User: A leucine stands out from a helix of my target, a bacterial response regulator, and an 85-residue minibinder is modelled against it.

The target is: MKKSKILVVEDEESLLKLESILFTSKGYTVTGVRDGKSALEAIERDRPDVVVLDVMLPDTDGFDICRAIKENPATRSLPVIMLTAKKSSVDLERGKVAGADAYITKPFKSVKVLEVIEGLLG

The starting binder is: MSHLGLLNAFVRYIREGDADRGEAAAVALIDAVMHDPGATDDLYRAAKNLYKAFFNSQKAGWLPGRRIPRPVRRAIRRARELILQ

The predicted pose of the binder on its target:
Amino acid sequence: MKKSKILVVEDEESLLKLESILFTSKGYTVTGVRDGKSALEAIERDRPDVVVLDVMLPDTDGFDICRAIKENPATRSLPVIMLTAKKSSVDLERGKVAGADAYITKPFKSVKVLEVIEGLLG
Amino acid sequence: MSHLGLLNAFVRYIREGDADRGEAAAVALIDAVMHDPGATDDLYRAAKNLYKAFFNSQKAGWLPGRRIPRPVRRAIRRARELILQ
């Protein structure tokens, strides 16, 4: 089986590196980017099998990136997992409207994210 | 290796100036805690904070082998406290 490709979008460099190491150790191929523009460019350049996307990005709102992916017919089938710091009903509704395939609130164990990835790629 | 063993290995490697093995030990601690059904969310957060402090201190100019910066010392202390509870 070919390794599944994860695009990780995380503006905090230390967390991006940690997430890359952890997902790679589980057999995934990982591309890491730190902002929304880079995420869209990476998808266009080399389409991943799943996107793990932080809501808070320096250039844009992660919900807007998710919406852009889902509104583009070329990419709307791409699974998107949103990572959010908030459990507010407003943030959860924004994620639903943006079309995200899963939402995980921080703090979380990486094992939870891996379980969600496996379910979406299943 | 136990959570305490991995934390102690991390401390040993960064005192010796072995940044690569220090990184590996910090990541191994996170992985061990992640797979431990008895581990609390606080311990998991502390393990991640240890890696963050290690990474960010080096970004700020710290060379492992030199005096351990306060953010890294605090993270070591907190992780040790939670492991030993």
């Amino acid at each position: 089986m070919k390794k599944s490709k994860i695009l990780v979008v995380e503006d905090e460099e230390s967390l991006l590196k940690l997430e890359s190491i952890l997902f790679t150790s589980k057999g995934y191929t990982v591309t890491g980017v730190r902002d929304g523009k880079s995420a869209l460019e990476a998808i266009e350049r080399d389409r991943p099998d799943v996107v793990v996307l932080d809501v808070m990005l320096p250039d844009t709102d992660g919900f807007d990136i998710c919406r852009a992916i889902k509104e583009n017919p070329a990419t709307r089938s791409l699974p998107v997992i949103m990572l959010t710091a908030k459990k507010s009903s407003v943030d959860l509704e924004r994620g639903k409207v943006a079309g995200a395939d899963a939402y995980i609130t921080k703090p979380f164990k990486s094992v939870k994210v891996l379980e969600v990835i496996e379910g979406l790629l299943g | 290796m136990s959570h305490l063993g991995l934390l102690n290995a991390f401390v040993r490697y960064i005192r010796e100036g072995d940044a690569d093995r220090g990184e590996a030990a910090a990541v191994a601690l996170i992985d061990a805690v992640m797979h431990d059904p008895g581990a609390t969310d606080d311990l998991y957060r502390a393990a991640k904070n240890l890696y963050k402090a290690f990474f960010n201190s080096q970004k700020a100019g710290w060379l492992p082998g030199r005096r351990i910066p306060r953010p890294v010392r605090r993270a070591i202390r907190r992780a040790r406290e939670l492991i030993l509870q």

How do they meet?

Reply: That leucine, target L18, lies against binder I30, K48 and Y51. The binder's second helix also meets target I21, K26, S110 and V111, while its third reaches from target F108 and K109 to E12 and E13. None of these binders has been made or assayed; structures and outcomes alike are computed.

User: In the third helix, binder Y51 touches target L18, K52 forms a salt bridge with target E12, and F55 rests on target E13, S14 and K17. True or false: Y51->L/K52->N/F55->N would outperform the start.

Reply: False, it is predicted to bind far worse, and no reliable pose emerges. Losing two rings and a charge probably strips away much of this helix's grip, though no single swap can be blamed.

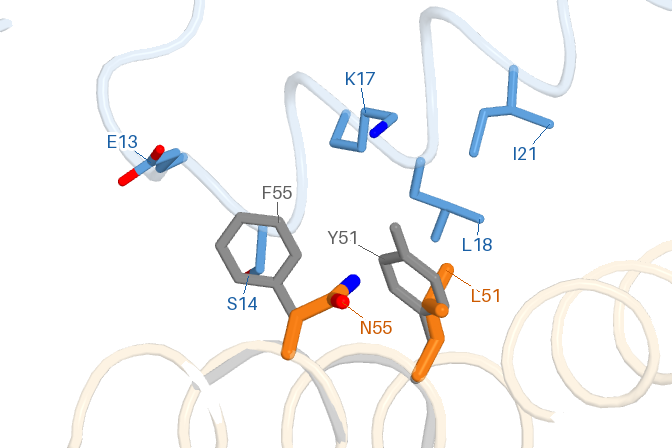
F55->N and Y51->L are laid onto the earlier pose near target E13, S14, K17, L18 and I21, with old side chains gray, new ones orange and target residues blue. Here and below, any dashes link polar atoms that lie close in one sampled model; the text follows the consensus of the predictions, so the two can differ.

User: My colleague thinks F55->M alone, replacing the ring against target E13, S14 and K17, binds more poorly. Is that true?

Reply: Yes, predicted binding is far poorer, with no dependable placement. Methionine is hydrophobic too, so the ring's broad, rigid face may be what matters.

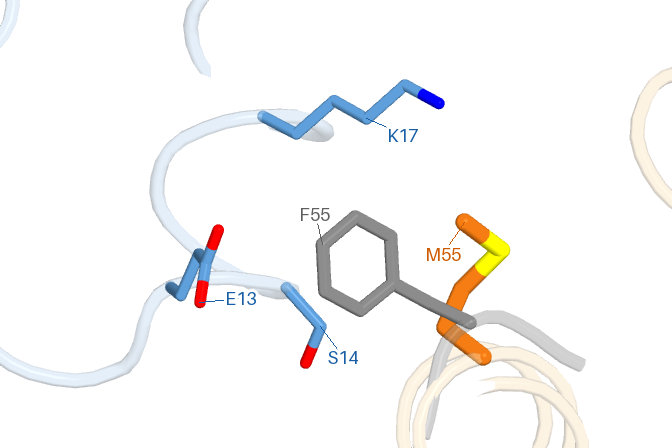
F55->M is shown with target E13, S14 and K17.

User: Binder A39, in a loop, hydrogen-bonds through its backbone to target K109. Is A39->D likely to make the binder stickier?

Reply: No, binding is expected to stay about the same. The aspartate only grazes K109, so the opposite charges apparently form no useful pair. The start remains the running best.

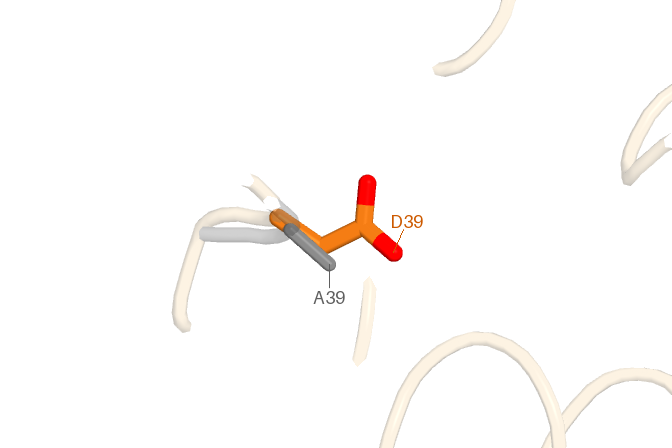
A39->D is shown with no target residue near enough to draw.

User: Binder R45, in the third helix, brushes target P107, while K52 pairs with target E12 and F55 covers the adjoining patch. Does R45->V/K52->G/F55->L strengthen or weaken the complex?

Reply: It greatly weakens the modelled complex, leaving the pose uncertain. Glycine may loosen the helix and leucine lacks a flat face, but these effects cannot be separated here.

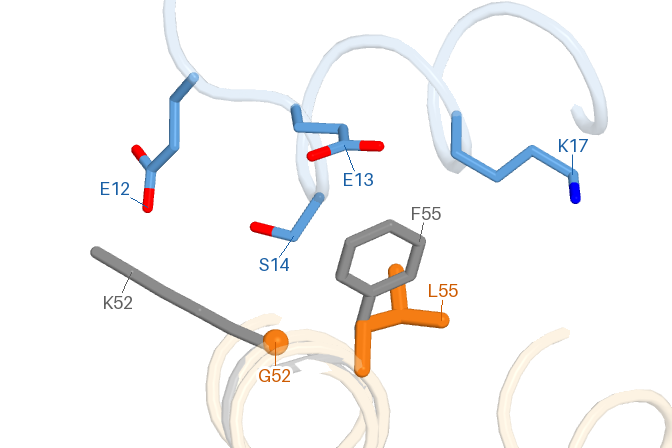
F55->L and K52->G are laid onto the earlier pose beside target E12, E13, S14 and K17.

User: Does K52->H alone, replacing the binder's partner for target E12, reduce binding?

Reply: Yes, it reduces predicted binding, and the candidate has no trustworthy pose. Histidine is shorter and mostly neutral, so it probably suits this acidic spot less well than lysine.

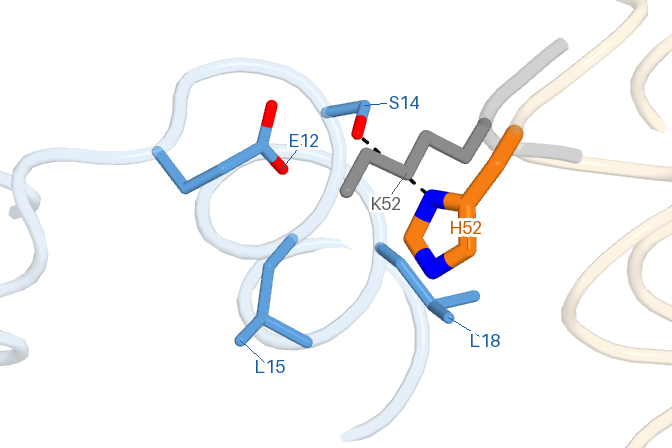
K52->H is shown with target E12, S14, L15 and L18.

User: Binder M34, in the second helix, lies against target S110 and V111. True or false: M34->E would outperform the running best.

Reply: True, it is predicted to bind better and becomes the running best. The glutamate contacts target K109 and hydrogen-bonds to both the backbone and side chain of target S110. That serine begins a helix, where exposed backbone NH groups likely welcome a carboxylate. Elsewhere, binder E23 gains a salt bridge to target K17, while binder K52 loses its bridge to target E12.

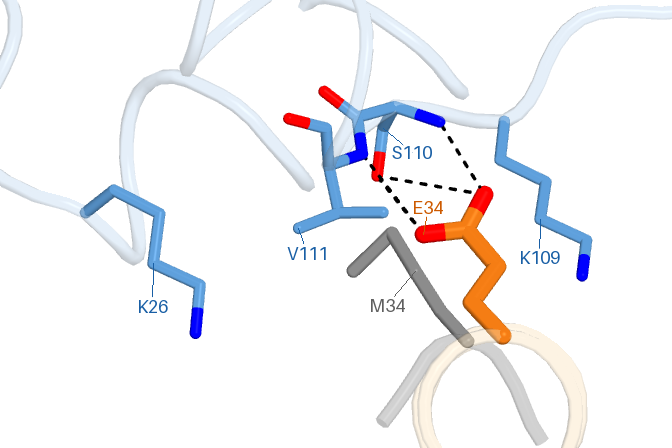
M34->E is shown with target K26, K109, S110 and V111.

User: Binder F55 still covers target E13, S14 and K17. Does F55->A bind more poorly, as my colleague suspects?

Reply: Yes, far more poorly in the prediction. Alanine scarcely reaches target S14, and binder E23 loses contact with target I21. A methyl group seems too small to cover this patch.

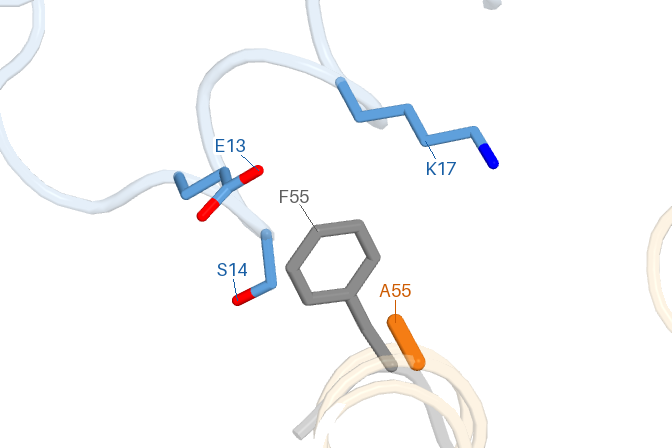
F55->A is shown with target E13, S14 and K17.

User: Binder E34 touches target K109 and hydrogen-bonds to target S110. Is E34->I likely to be stickier?

Reply: No, it is expected to be less sticky. Isoleucine still touches K109 but cannot make those hydrogen bonds, which probably explains the drop. Binder V27 also loses contact with target L22.

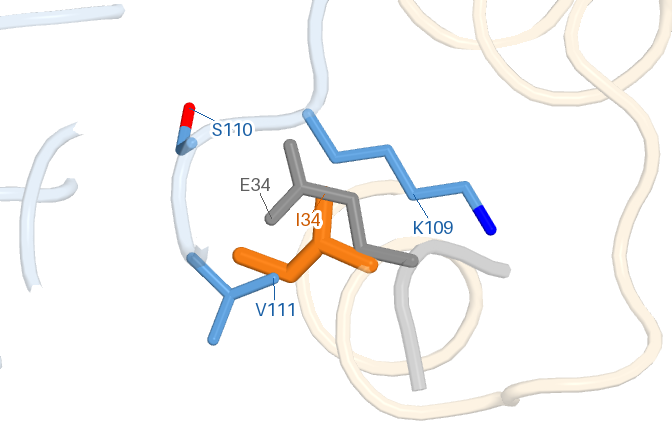
E34->I is shown with target K109, S110 and V111.

User: Does F55->R, putting a positive charge where the ring meets target E13, S14 and K17, strengthen or weaken the complex?

Reply: It weakens the predicted complex severely, and no clear pose remains. Arginine could in principle pair with target E13, but it probably replaces the ring's packing poorly and may be repelled by target K17.

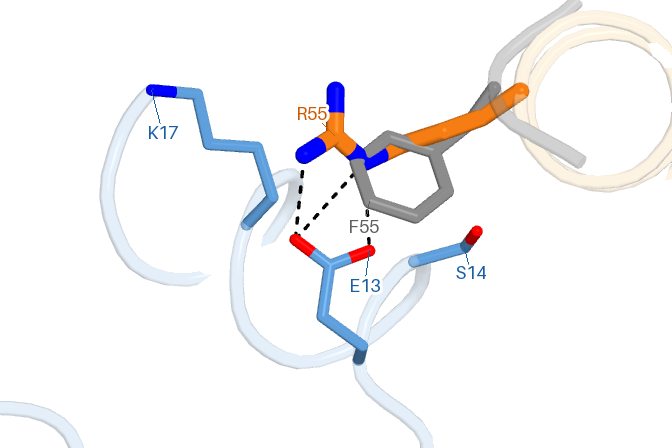
F55->R is shown with target E13, S14 and K17.

User: In the running best, D31 on the binder's second helix only skims target K26. Does D31->E reduce binding?

Reply: No, computed binding holds. The longer side chain reaches target L22, but binder V27 loses that same contact and binder E23 loses its bridge to target K17. The changes may cancel, and D31 stays.

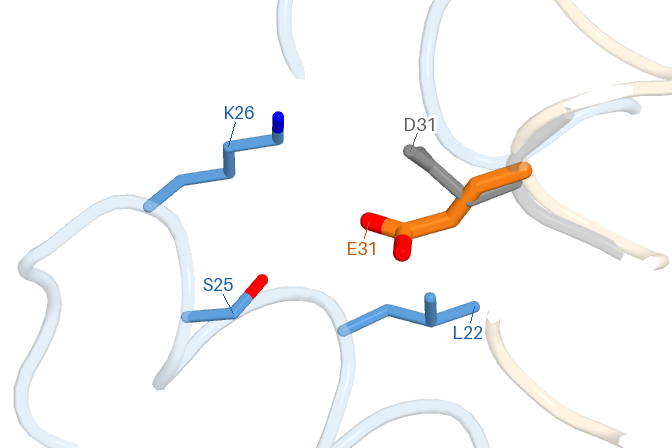
D31->E is shown with target L22, S25 and K26.

User: True or false: E34->Y, replacing the glutamate against target K109 and S110, would outperform the running best.

Reply: False, it is predicted to fall far behind, with no credible pose. Tyrosine can hydrogen-bond, but its bulky, neutral ring probably fits this helix tip much less well than a carboxylate.

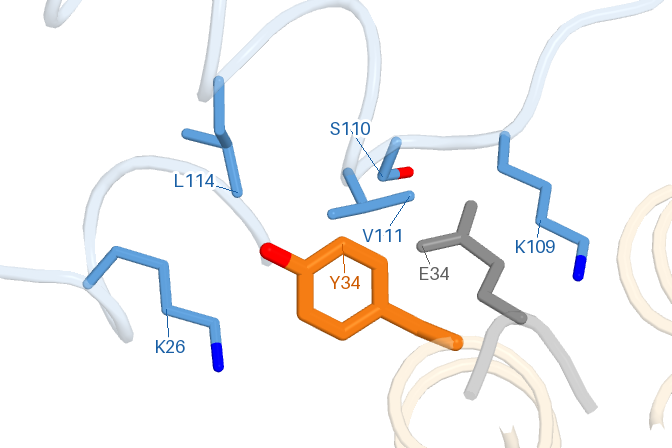
E34->Y is shown with target K26, K109, S110, V111 and L114.

User: Binder V27, in the second helix, touches target I21 and L22. In the third, F55 covers its usual patch and K59 pairs with target E13. My colleague expects V27->Y/F55->N/K59->H to bind more poorly. Do you agree?

Reply: Yes, predicted binding falls steeply and the placement is unresolved. Crowding at position 27, the missing ring at 55 and the lost charge at 59 could each contribute.

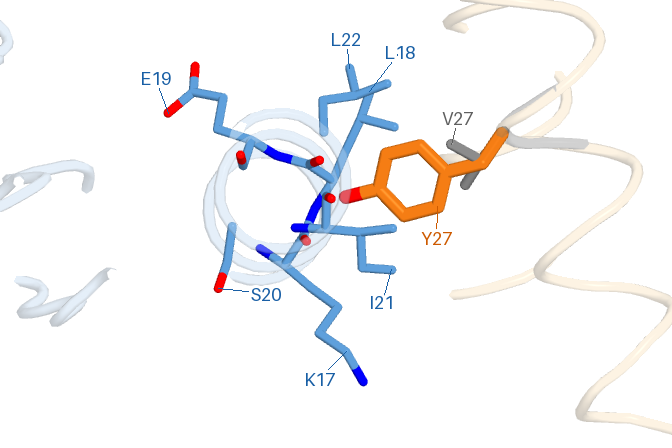
V27->Y is laid onto the earlier pose near target K17, L18, E19, S20, I21 and L22.

User: Binder I30, in the second helix, rests against target L18. Is I30->V likely to make the binder stickier?

Reply: Yes, it is expected to be stickier, and V30 joins E34 in the running best. Valine keeps the L18 contact, and binder D31 now touches target L22. The smaller side chain may let the helix settle more comfortably.

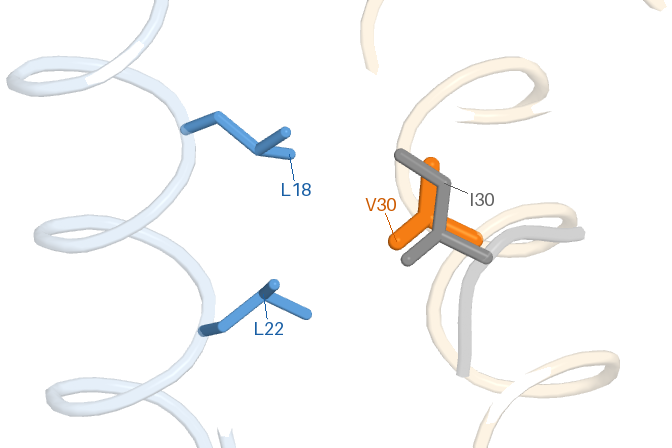
I30->V is shown with target L18 and L22.

User: In the third helix, binder Y44 touches target F108 and K109 and hydrogen-bonds to the F108 backbone. Binder R45 brushes target P107, and binder K48 lies on target L18. Does Y44->N/R45->E/K48->V strengthen or weaken the complex?

Reply: It strengthens the modelled complex, and all three swaps carry forward. N44 touches target K109, E45 makes no lasting contact, and V48 sits against target L18. Binder K52 gains contact with target S14, while binder E23 loses its bridge to target K17. Valine may suit the leucine better, and less positive charge may help near K109, but no swap can take the credit alone.

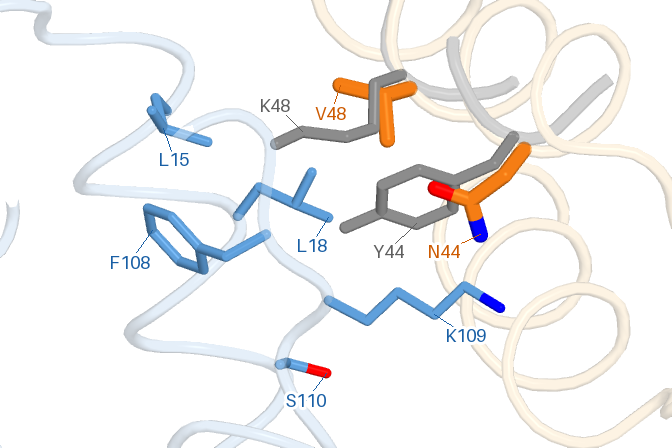
Y44->N and K48->V are shown with target L15, L18, F108, K109 and S110.

User: Binder V30 and Y51 both touch target L18, while binder K52 touches target S14 and again pairs with target E12. Does V30->N/Y51->K/K52->N reduce binding?

Reply: Yes, predicted binding drops sharply, with no convincing pose. Polar groups around the leucine and the loss of a charge pair are both plausible causes.

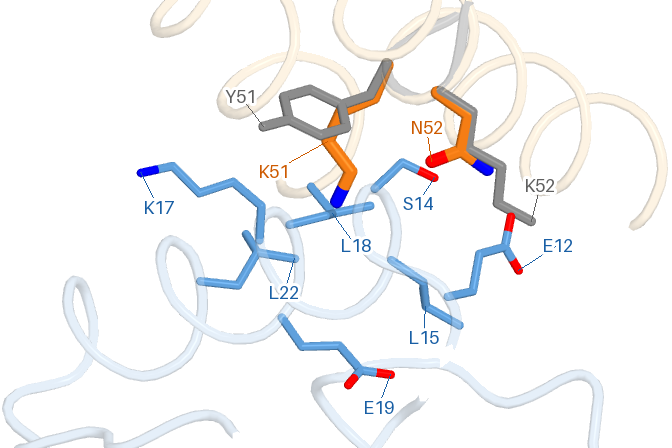
Y51->K and K52->N are laid onto the earlier pose near target E12, S14, L15, K17, L18, E19 and L22.

User: True or false: Y51->F, removing the hydroxyl from the ring against target L18, would outperform the running best.

Reply: False, the two roughly tie in predicted binding. Phenylalanine touches target K17 and I21 as well as L18, without evident benefit. The hydroxyl seems dispensable, though Y51 stays.

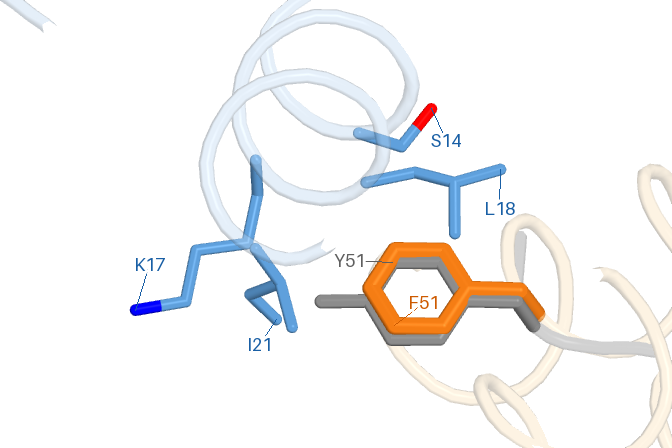
Y51->F is shown with target S14, K17, L18 and I21.

User: My colleague thinks K52->Y, replacing the lysine beside target E12 and S14, binds more poorly. What is your opinion?

Reply: It is predicted to bind far more poorly and cannot be placed reliably. As with histidine, a ring seems a poor substitute for a flexible, positive side chain. The salt bridge may be only part of the reason, since the M34->E candidate improves while losing it.

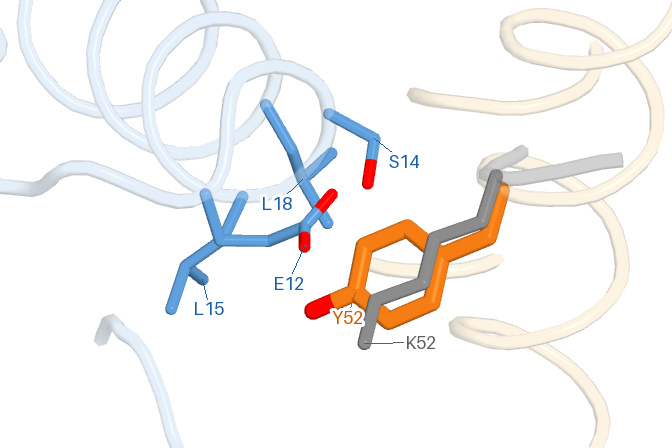
K52->Y is shown with target E12, S14, L15 and L18.

User: Is F55->Y, adding a hydroxyl to the ring over target E13, S14 and K17, likely to make the binder stickier?

Reply: No, predicted binding is about unchanged, and F55 stays. Tyrosine keeps those contacts and adds a hydrogen bond to target E13, which may gain little in competition with water. The preserved ring probably explains why this swap is tolerated.

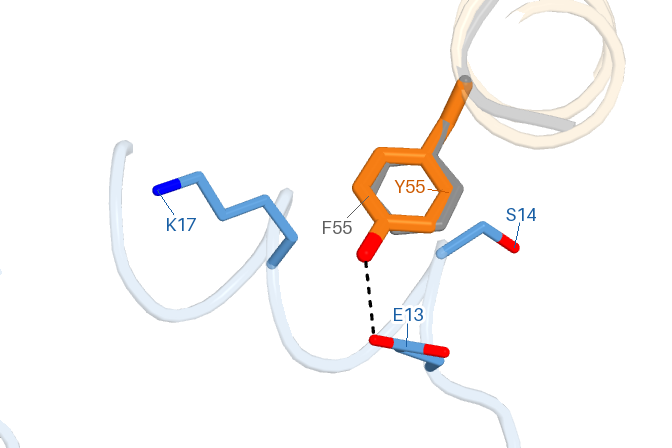
F55->Y is shown with target E13, S14 and K17.

User: Which candidate ranks highest overall?

Reply: The one carrying I30->V/M34->E/Y44->N/R45->E/K48->V, which has a confidently modelled interface and is predicted to bind far better than the start.

Its sequence is: MSHLGLLNAFVRYIREGDADRGEAAAVALVDAVEHDPGATDDLNEAAVNLYKAFFNSQKAGWLPGRRIPRPVRRAIRRARELILQ

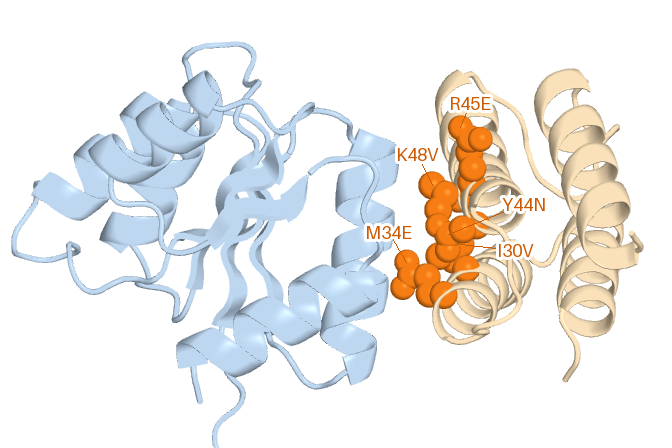
The whole final complex shows the target in pale blue and the binder in pale orange, with side chains that differ from the start as orange spheres.

User: What does this target want from a binder?

Reply: The predictions favor a hydrophobic center, with binder V27, V30, V48 and Y51 gathered around target L18 and V27 extending to target I21 and L22. Valine is preferred to isoleucine at 30, and either tyrosine or phenylalanine serves at 51.

On one side, they favor glutamate at binder position 34, hydrogen-bonding to the helix start at target S110 and V111. On the other, they favor phenylalanine or tyrosine at 55, across target E13, S14 and K17, and lysine at 52, beside target E12. Salt bridges from binder K59 to target E13 and from binder D31 to target K26 complete the rim, though their separate value is unclear. Binder N44, E45 and V48 are supported only as a group.

The predictions argue against alanine, methionine or arginine at 55, histidine or tyrosine at 52, and isoleucine or tyrosine at 34. Polar swaps at 30 and 51 also look risky, although that evidence comes from a combined change.